The target was a BFN domain-containing protein from Prevotellaceae, possibly one domain of it: MATKERLIFKGVSEIVGTEDMGLLILTDENNMRQISIVCDKAMAVQLELRTKDIPIVNIMLPEVLCRMQGINPDSGYELLIDDLVEGQYRTTLYDKKNKKAEIIRASDAVLLSYVAKIPIYIDSVLLARQSVAYSENSRGVSLPVNTISDKMLQAALEKAIQEENYELASHLRDEKKRRERNSNKANNLSEIDERS

The starting binder was a nanobody, numbered here sequentially along its chain: QVQLQESGGGLVQPGGSLRLSCAASGSNFSDFYFGWYRQAPGKQREQVATITAGGTTDYADSVKGRFTISRDNAKNTVYLQMNSLKPEDTAVYYCNAAAVTSPTMVYISWGQGTQVTVSS

The predicted pose of the binder on its target:
């Protein structure tokens, strides 16, 4: 897509009902629309430290590496979110001066954008499809479908079929199949701690 | 989008009963999956009960047989009937609502909570 829109990081929120995850809130420049990026608890803590201006962050690895590598607002680096695949935003770090690009985890992109003060963008079509209205007083958020319980996923699939929304039903069925593949791999590999 | 308001909390003696209500305003109540959660001081919020759009329920082990979740689509209200209350049930109780809004996204909303205190 030819157009992209700048995102502004607004803060970290908790996902009620899960202790292992956090929610990163980003808005467009006009505070009209928001998207939410799910992250692990460790990343949520990392961003909270920085929003509270805790001095130790100045000697933490992201800050040190950015200083040593010259990643700053004038360096020609930028971040772009251009897809949503299996509930995860696809994000690319661009070094425009050297014409290099690397895939980066979306939550790490938010941290890097905050630390190095480099811009983070989203594809305009993707923003239109995934965003909800932003309100500082709203208690509602949008989350990727891969964060919901198996029971809610099944109920949503049944409802989509009942309403003859077969496009939605197909996508929900694909997510259910993905979970079954992951469950079979976990069972075959014996009990292993799955914490990130 | 939906806004939620809990009510019905209060002070009750052990063994007593309370009925919590969660009034929903906004669009499409019948499309939503609802839940009740609780948070005691110094503890993490925990799921208590859920109810699907089709009426299927699920309960935490600690409340099975004592609590009942229900929904009334005509009144846009979800209920939690709490019987045989114990001091351990003391918490702020939250209602939530969730609905799949696109092939990849779910909308989730929360109420502000209502206090339940079980004390002799």
């Amino acid at each position: 897509m030819a157009t992209k829109e700048r995102l502004i990081f607004k803060g970290v929120s908790e996902i009620v009902g899960t202790e292992d995850m956090g929610l990163l809130i980003l808005t467009d420049e006009n505070n009209m629309r928001q998207i939410s990026i799910v992250c692990d608890k460790a990343m949520a803590v990392q961003l909270e430290l920085r929003t509270k201006d805790i001095p130790i962050v100045n000697i933490m690895l992201p800050e040190v590496l950015c200083r040593m590598q010259g990643i700053n607002p004038d360096s020609g680096y930028e971040l772009l979110i251009d897809d949503l695949v299996e509930g995860q935003y696809r994000t690319t770090l661009y070094d425009k001066k050297n014409k290099k690009a690397e895939i980066i985890r979306a939550s790490d992109a938010v941290l890097l954008s905050y630390v190095a003060k480099i811009p983070i963008y989203i594809d305009s079509v993707l923003l239109a499809r995934q965003s909800v209205a932003y309100s500082e007083n709203s208690r509602g958020v949008s989350l990727p479908v891969n964060t919901i319980s198996d029971k809610m996923l099944q109920a949503a699939l049944e409802k989509a079929i009942q309403e003859e929304n077969y496009e939605l039903a197909s996508h929900l069925r694909d997510e259910k199949k993905r979970r079954e593949r992951n469950s079979n791999k976990a069972n075959n590999l014996s009990e292993i701690d799955e914490r990130s | 989008q939906v806004q939620l308001q809990e009510s019905g909390g209060g002070l009750v003696q052990p063994g007593g009963s309370l009925r919590l209500s969660c009034a929903a305003s906004g669009s499409n109540f019948s499309d939503f999956y609802f839940g009740w959660y609780r948070q005691a001081p110094g503890k993490q919020r925990e799921q208590v009960a859920t109810i699907t759009a089709g009426g299927t329920t699920d309960y935490a082990d600690s409340v099975k047989g004592r609590f009942t979740i229900s929904r009334d689509n005509a009144k846009n209200t979800v209920y939690l009937q709490m019987n045989s209350l114990k001091p351990e049930d003391t918490a702020v109780y939250y209602c939530n609502a969730a609905a799949v809004t696109s092939p990849t996204m779910v909308y989730i909303s929360w109420g502000q909570g209502t206090q339940v205190t079980v004390s002799s």

The site combined a target strand, G140 to P144, with a helical face bearing M152, A155, A156, K159 and E163. The binder's CDR3 paired with the strand through backbone hydrogen bonds, while CDR1 and CDR2 met the helix. All structures and binding effects here are computed estimates that would need testing by experiment. Each design was compared with the parent sequence, the best found up to that point.

We began with Y33V+T56H+V106T. Binder Y33 in CDR1 grazed target K151 and M152, T56 in CDR2 had no steady partner, and V106 in CDR3 lay against target L143, I148 and M152. The design ranked worse, with no reliable pose. A hydroxyl in that greasy patch may have been costly, although the other substitutions could share the blame.

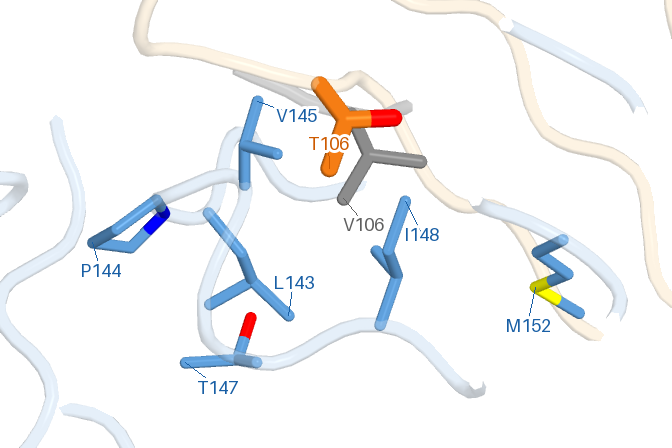
V106T near target L143, I148 and M152, with the old side chain gray, the new one orange and target residues blue. Here and below, any dashes link polar atoms that lie close in one sampled model; a bond that most other predictions lack is treated as absent in the text.

Next came D31F, replacing a CDR1 aspartate that formed a salt bridge with target K159 but also sat near acidic E163. Predicted binding was reduced, and the placement became uncertain. The salt bridge probably mattered in this arrangement.

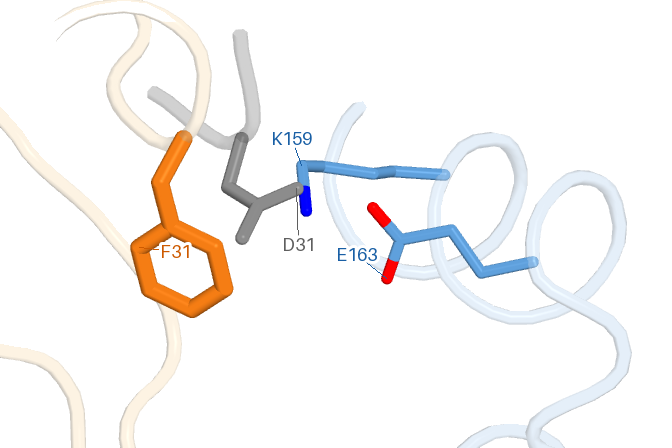
D31F beside target K159 and E163.

Y33P+D58N changed the lightly touching tyrosine and a CDR2 aspartate resting on target K151. It ranked lower and gave no dependable complex. Proline might have distorted CDR1, or the lost charge might have weakened attraction to the lysine.

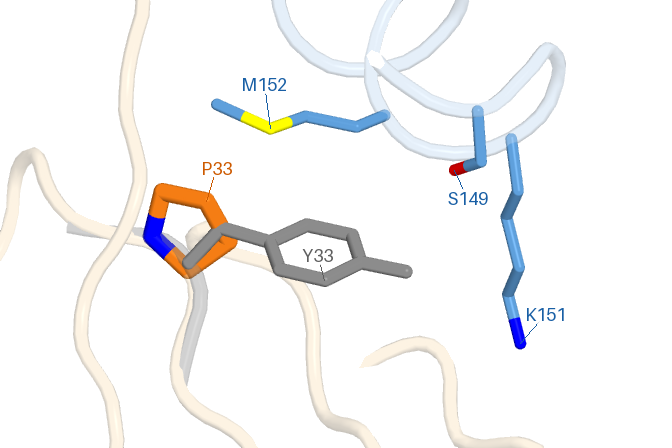
Y33P, laid onto the parent's pose, near target K151 and M152.

T104D+M105W lay in CDR3. Binder T104 touched target L84 and hydrogen-bonded to Q130 and the V145 backbone, while M105 covered Q130 and S142 to P144. Predicted binding improved, making this the parent sequence. D104 kept only the backbone bond, but W105 retained methionine's contacts, reached target L84 and Y89, and hydrogen-bonded to Q130. The broad indole plausibly covered this surface better, though neither substitution was tested separately here.

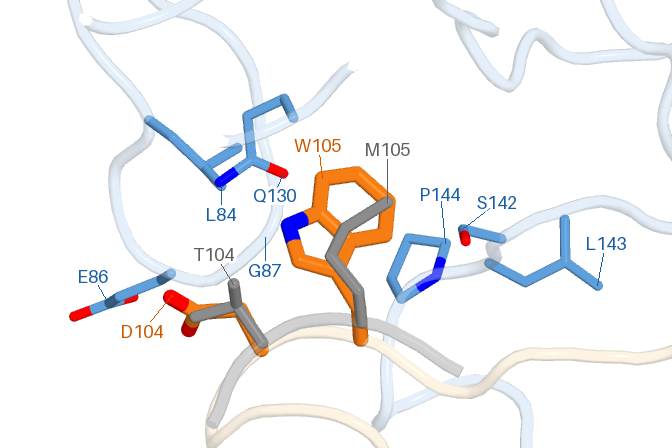
T104D+M105W with target L84, Q130 and S142 to P144.

Then came Y33A+Y107R. Binder Y33 now lay against target A155, A156 and K159, donating its hydroxyl to backbone hydrogen bonding with the alanines, and Y107 in CDR3 rested on G140. The design ranked far worse and had no trustworthy pose. Stripping the ring from the helix was a plausible cause, since alanine could replace neither its packing nor its hydroxyl.

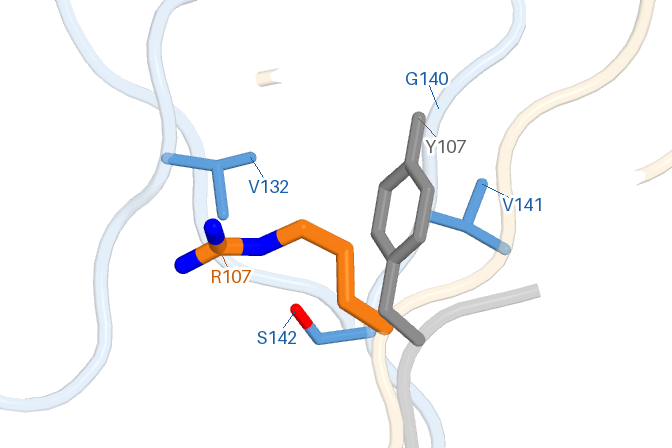
Y107R near target V132 and G140 to S142.

In F34E+V106I+Y107R, the CDR1 phenylalanine had no steady target contact, the valine sat on target L143 and I148, and the tyrosine on G140. This combination ranked higher and became the parent sequence. E34 stayed clear of the target, I106 kept valine's partners, and R107 added hydrogen bonds to target S138 and S142. The pose also shifted, bringing binder F32 onto target M152 and A155, and binder S30 into a hydrogen bond with E163. No single substitution could take the credit, but arginine was evidently acceptable at 107, strengthening the suspicion against Y33A.

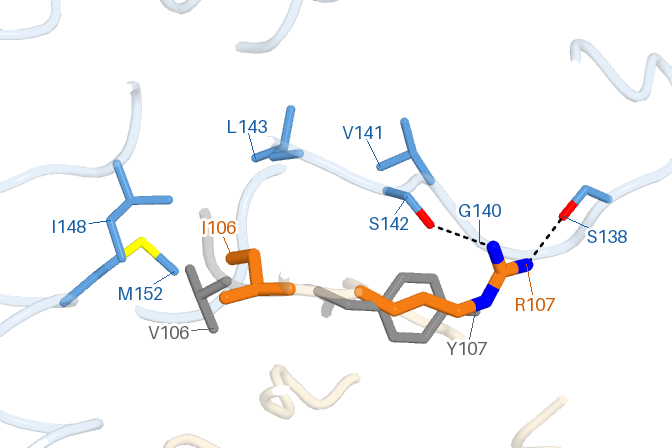
V106I+Y107R with target S138, G140, S142, L143 and I148.

R107Y+S109T exchanged that serine-bonding arginine and a CDR3 serine that brushed target R139 and G140. Predicted binding was essentially unchanged, so the parent stayed. Y107 kept a bond to target S138, lost the one to S142 and added packing on V141, apparently an even trade. T109 remained peripheral.

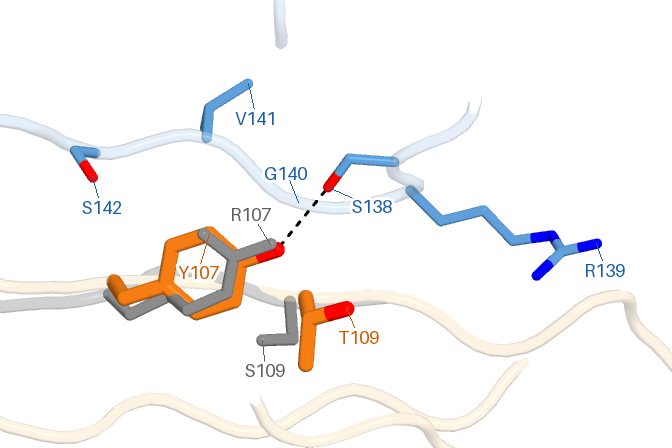
R107Y+S109T along target S138 to S142.

I106F enlarged the side chain lying on target L143 and I148. It ranked about level and was not kept. The ring also reached target P144 and V145, with the backbone bond to L143 intact. The patch seemed to have room for more hydrophobic bulk without rewarding it.

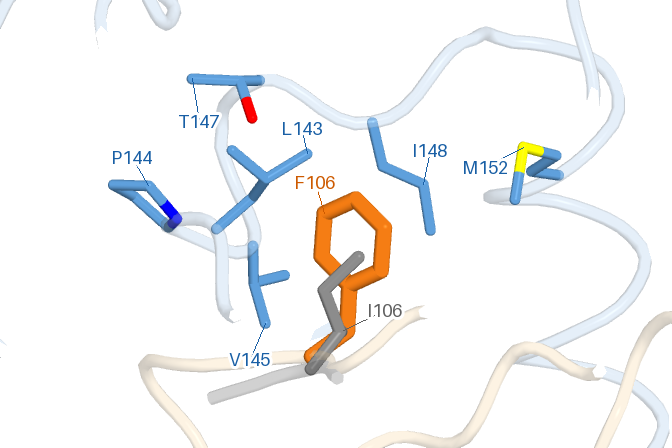
I106F among target L143 to V145 and I148.

P103E+D104E altered a CDR3 proline touching target H171 and the aspartate paired with the V145 backbone. The ranking hardly moved, and the parent remained. E103 gained a backbone hydrogen bond to H171 but approached acidic target E167, effects that may have cancelled. E104 preserved the main-chain pairing.

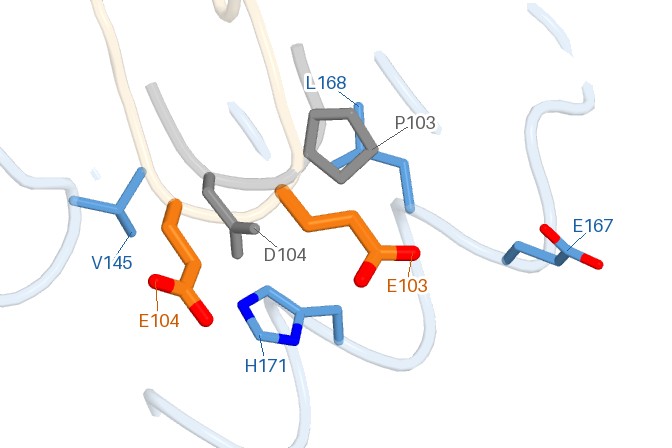
P103E+D104E near target V145, E167 and H171.

F32L+D104H changed that same aspartate and the CDR1 phenylalanine spread across target M152, A155, A156 and K159. The pair was predicted to destabilize the complex. H104 still bonded to V145, but L32 reached only A156. The likelier cause was lost coverage of the helix, whose small alanines leave room for a flat ring.

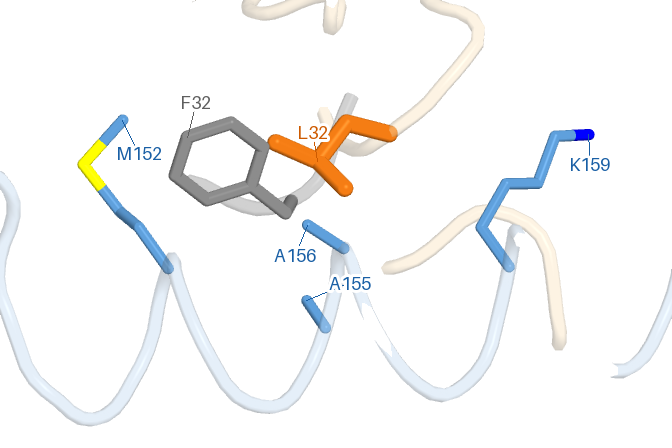
F32L against target M152, A155, A156 and K159.

W105M restored methionine where tryptophan now covered target V132 and S142 to P144. Predicted binding stayed much the same, and tryptophan was retained. M105 lost V132, and binder R107 lost its bond to S142, but binder Y37 and W110 settled on target V16, and binder D58 formed a salt bridge with K151. Those gains may have compensated. Tryptophan by itself was not essential in this parent.

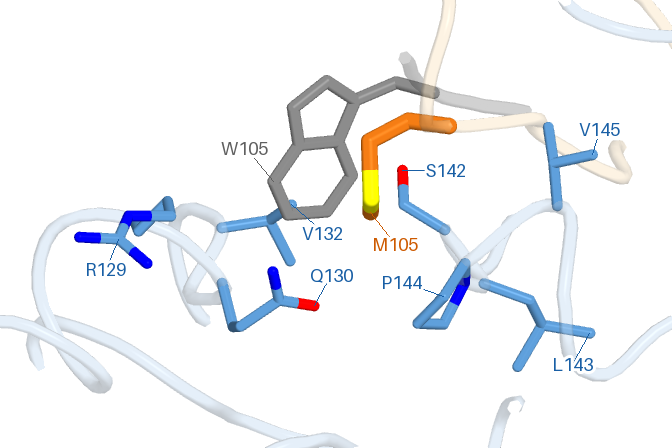
W105M beside target V132 and S142 to P144.

S30E+T50Y replaced the CDR1 serine bonded to target E163 and a CDR2 threonine skimming G17. The design ranked neither better nor worse and was set aside. E30 made a salt bridge with target K159 but faced the like charge of E163, while Y50 touched K151. With opposite charges so close on the helix, attraction probably came with repulsion.

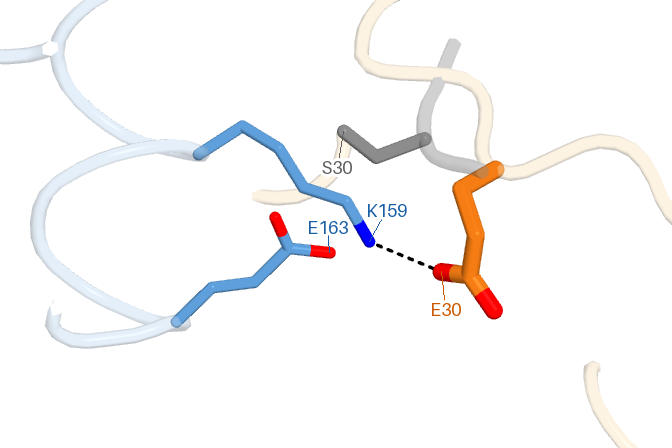
S30E beside target K159 and E163.

F32Y+I106L+S109P involved the ring on the helix, the isoleucine on target L143 and I148, and the serine near R139. Predicted binding was sharply reduced, and no convincing pose emerged. Proline lacks a backbone NH and could have disrupted the CDR3 strand, but the added hydroxyl or leucine's different shape could also have contributed.

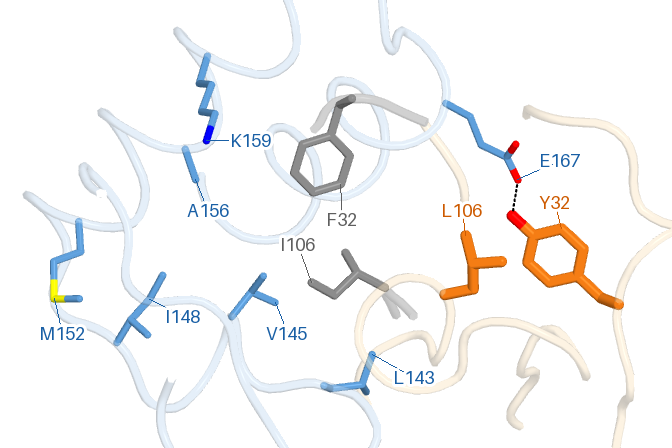
F32Y+I106L with target L143, I148, M152, A156 and K159.

E34L+I106T changed a glutamate with no regular partner and, again, the isoleucine on target L143 and I148. It ranked far lower, without a reliable placement. Threonine at 106 had again accompanied a loss, suggesting a need for nonpolar character there, although an indirect effect of L34 remained possible.

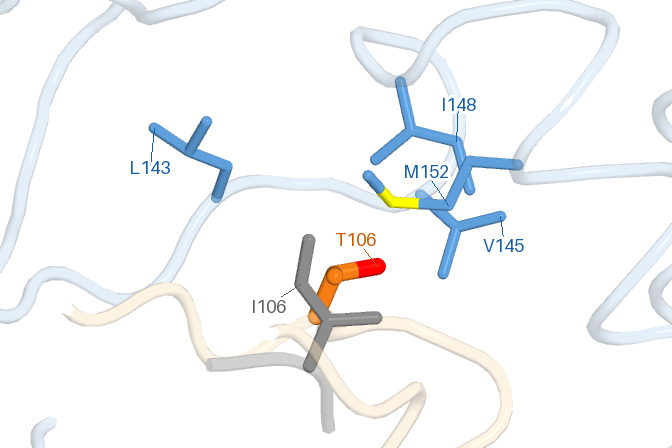
I106T near target L143, V145, I148 and M152.

We then saw D31F+D58K. By now binder D31 only grazed target K159, and D58 had no steady contact. This design ranked better and became the parent sequence. F31 still just brushed K159, K58 lightly touched target E19, and binder Y37 gained packing on V16. Unlike before, D31F had no salt bridge to break, which may explain why it was tolerated. Attraction between K58 and E19 might have helped, but the contact was faint.

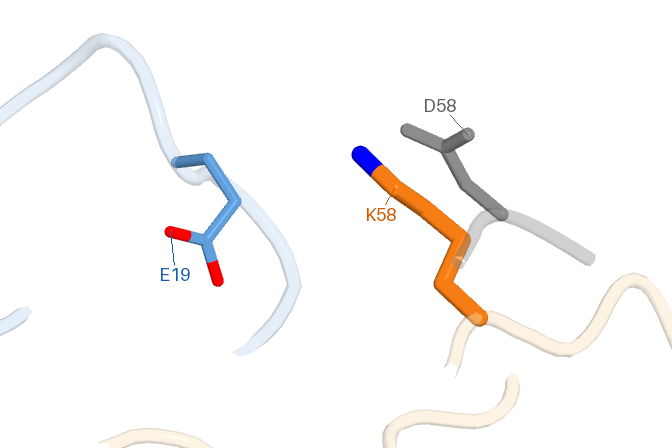
D58K near target E19.

G55D replaced a CDR2 glycine that made no lasting contact with the target. It was predicted to stabilize the complex and was carried forward. D55 had no steady partner either, and binder Y33 lost its packing on target M152, so the contacts did not explain the gain.

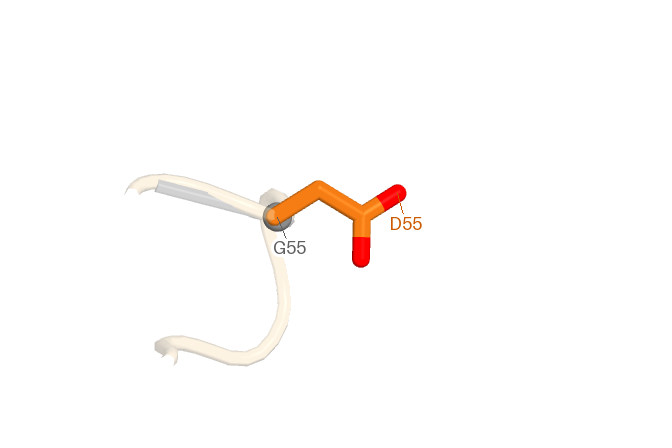
G55D, with no target residue close enough to be drawn.

W105M+R107Y removed the tryptophan spanning target Q130 to V132 and S142 to P144, along with the arginine bonded to S138 and S142. It ranked much worse and was dropped. M105 lost the Q130 to V132 stretch, and Y107 packed along the strand but lost the S142 hydrogen bond. Each substitution had been tolerated in an earlier parent, so either the losses compounded or this parent depended more on these side chains.

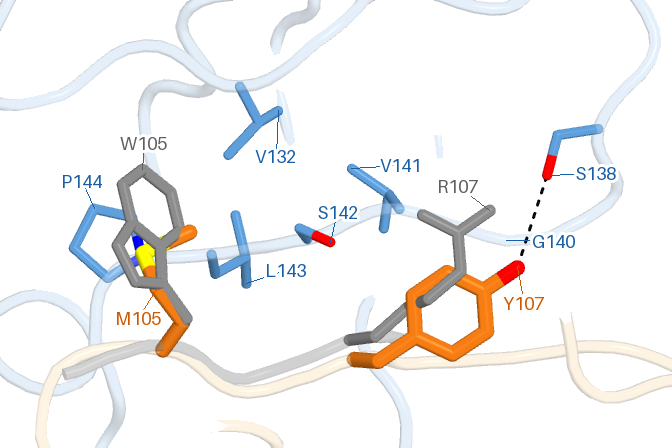
W105M+R107Y with target V132, S138 and G140 to P144.

The best design overall carried D31F+F34E+G55D+D58K+T104D+M105W+V106I+Y107R. It ranked far better than the start and had a confidently predicted interface: QVQLQESGGGLVQPGGSLRLSCAASGSNFSFFYEGWYRQAPGKQREQVATITAGDTTKYADSVKGRFTISRDNAKNTVYLQMNSLKPEDTAVYYCNAAAVTSPDWIRISWGQGTQVTVSS

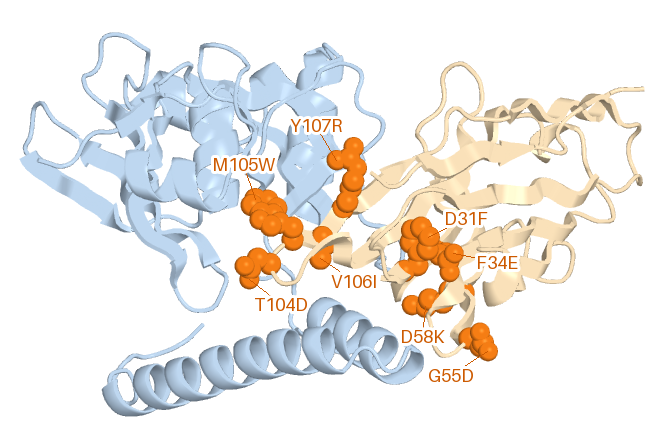
The whole final complex, with the target pale blue, the binder pale orange and side chains that differ from the start as orange spheres.

What did this target want? The predictions favored a CDR3 strand, with binder 104, 106, 108 and 110 pairing backbone to backbone with target V145, L143, V141 and R139. Position 104 accepted either acidic residue, while 106 suited a hydrophobe such as isoleucine or phenylalanine against target L143 and I148. The preferred neighbours were a broad tryptophan at 105 and an arginine at 107 bonding to the target's serines. In CDR1, the predictions favored F32 across the helix, Y33 beside it and S30 bonding to target E163.

They argued against giving up W105 and R107 together and, less firmly because the substitutions came in groups, against shrinking the rings at 32 or 33, threonine at 106 and proline at 109. Designs adding acids near target E163 or E167 brought no predicted gain, and the value of a charge such as binder D31 appeared to depend on the pose.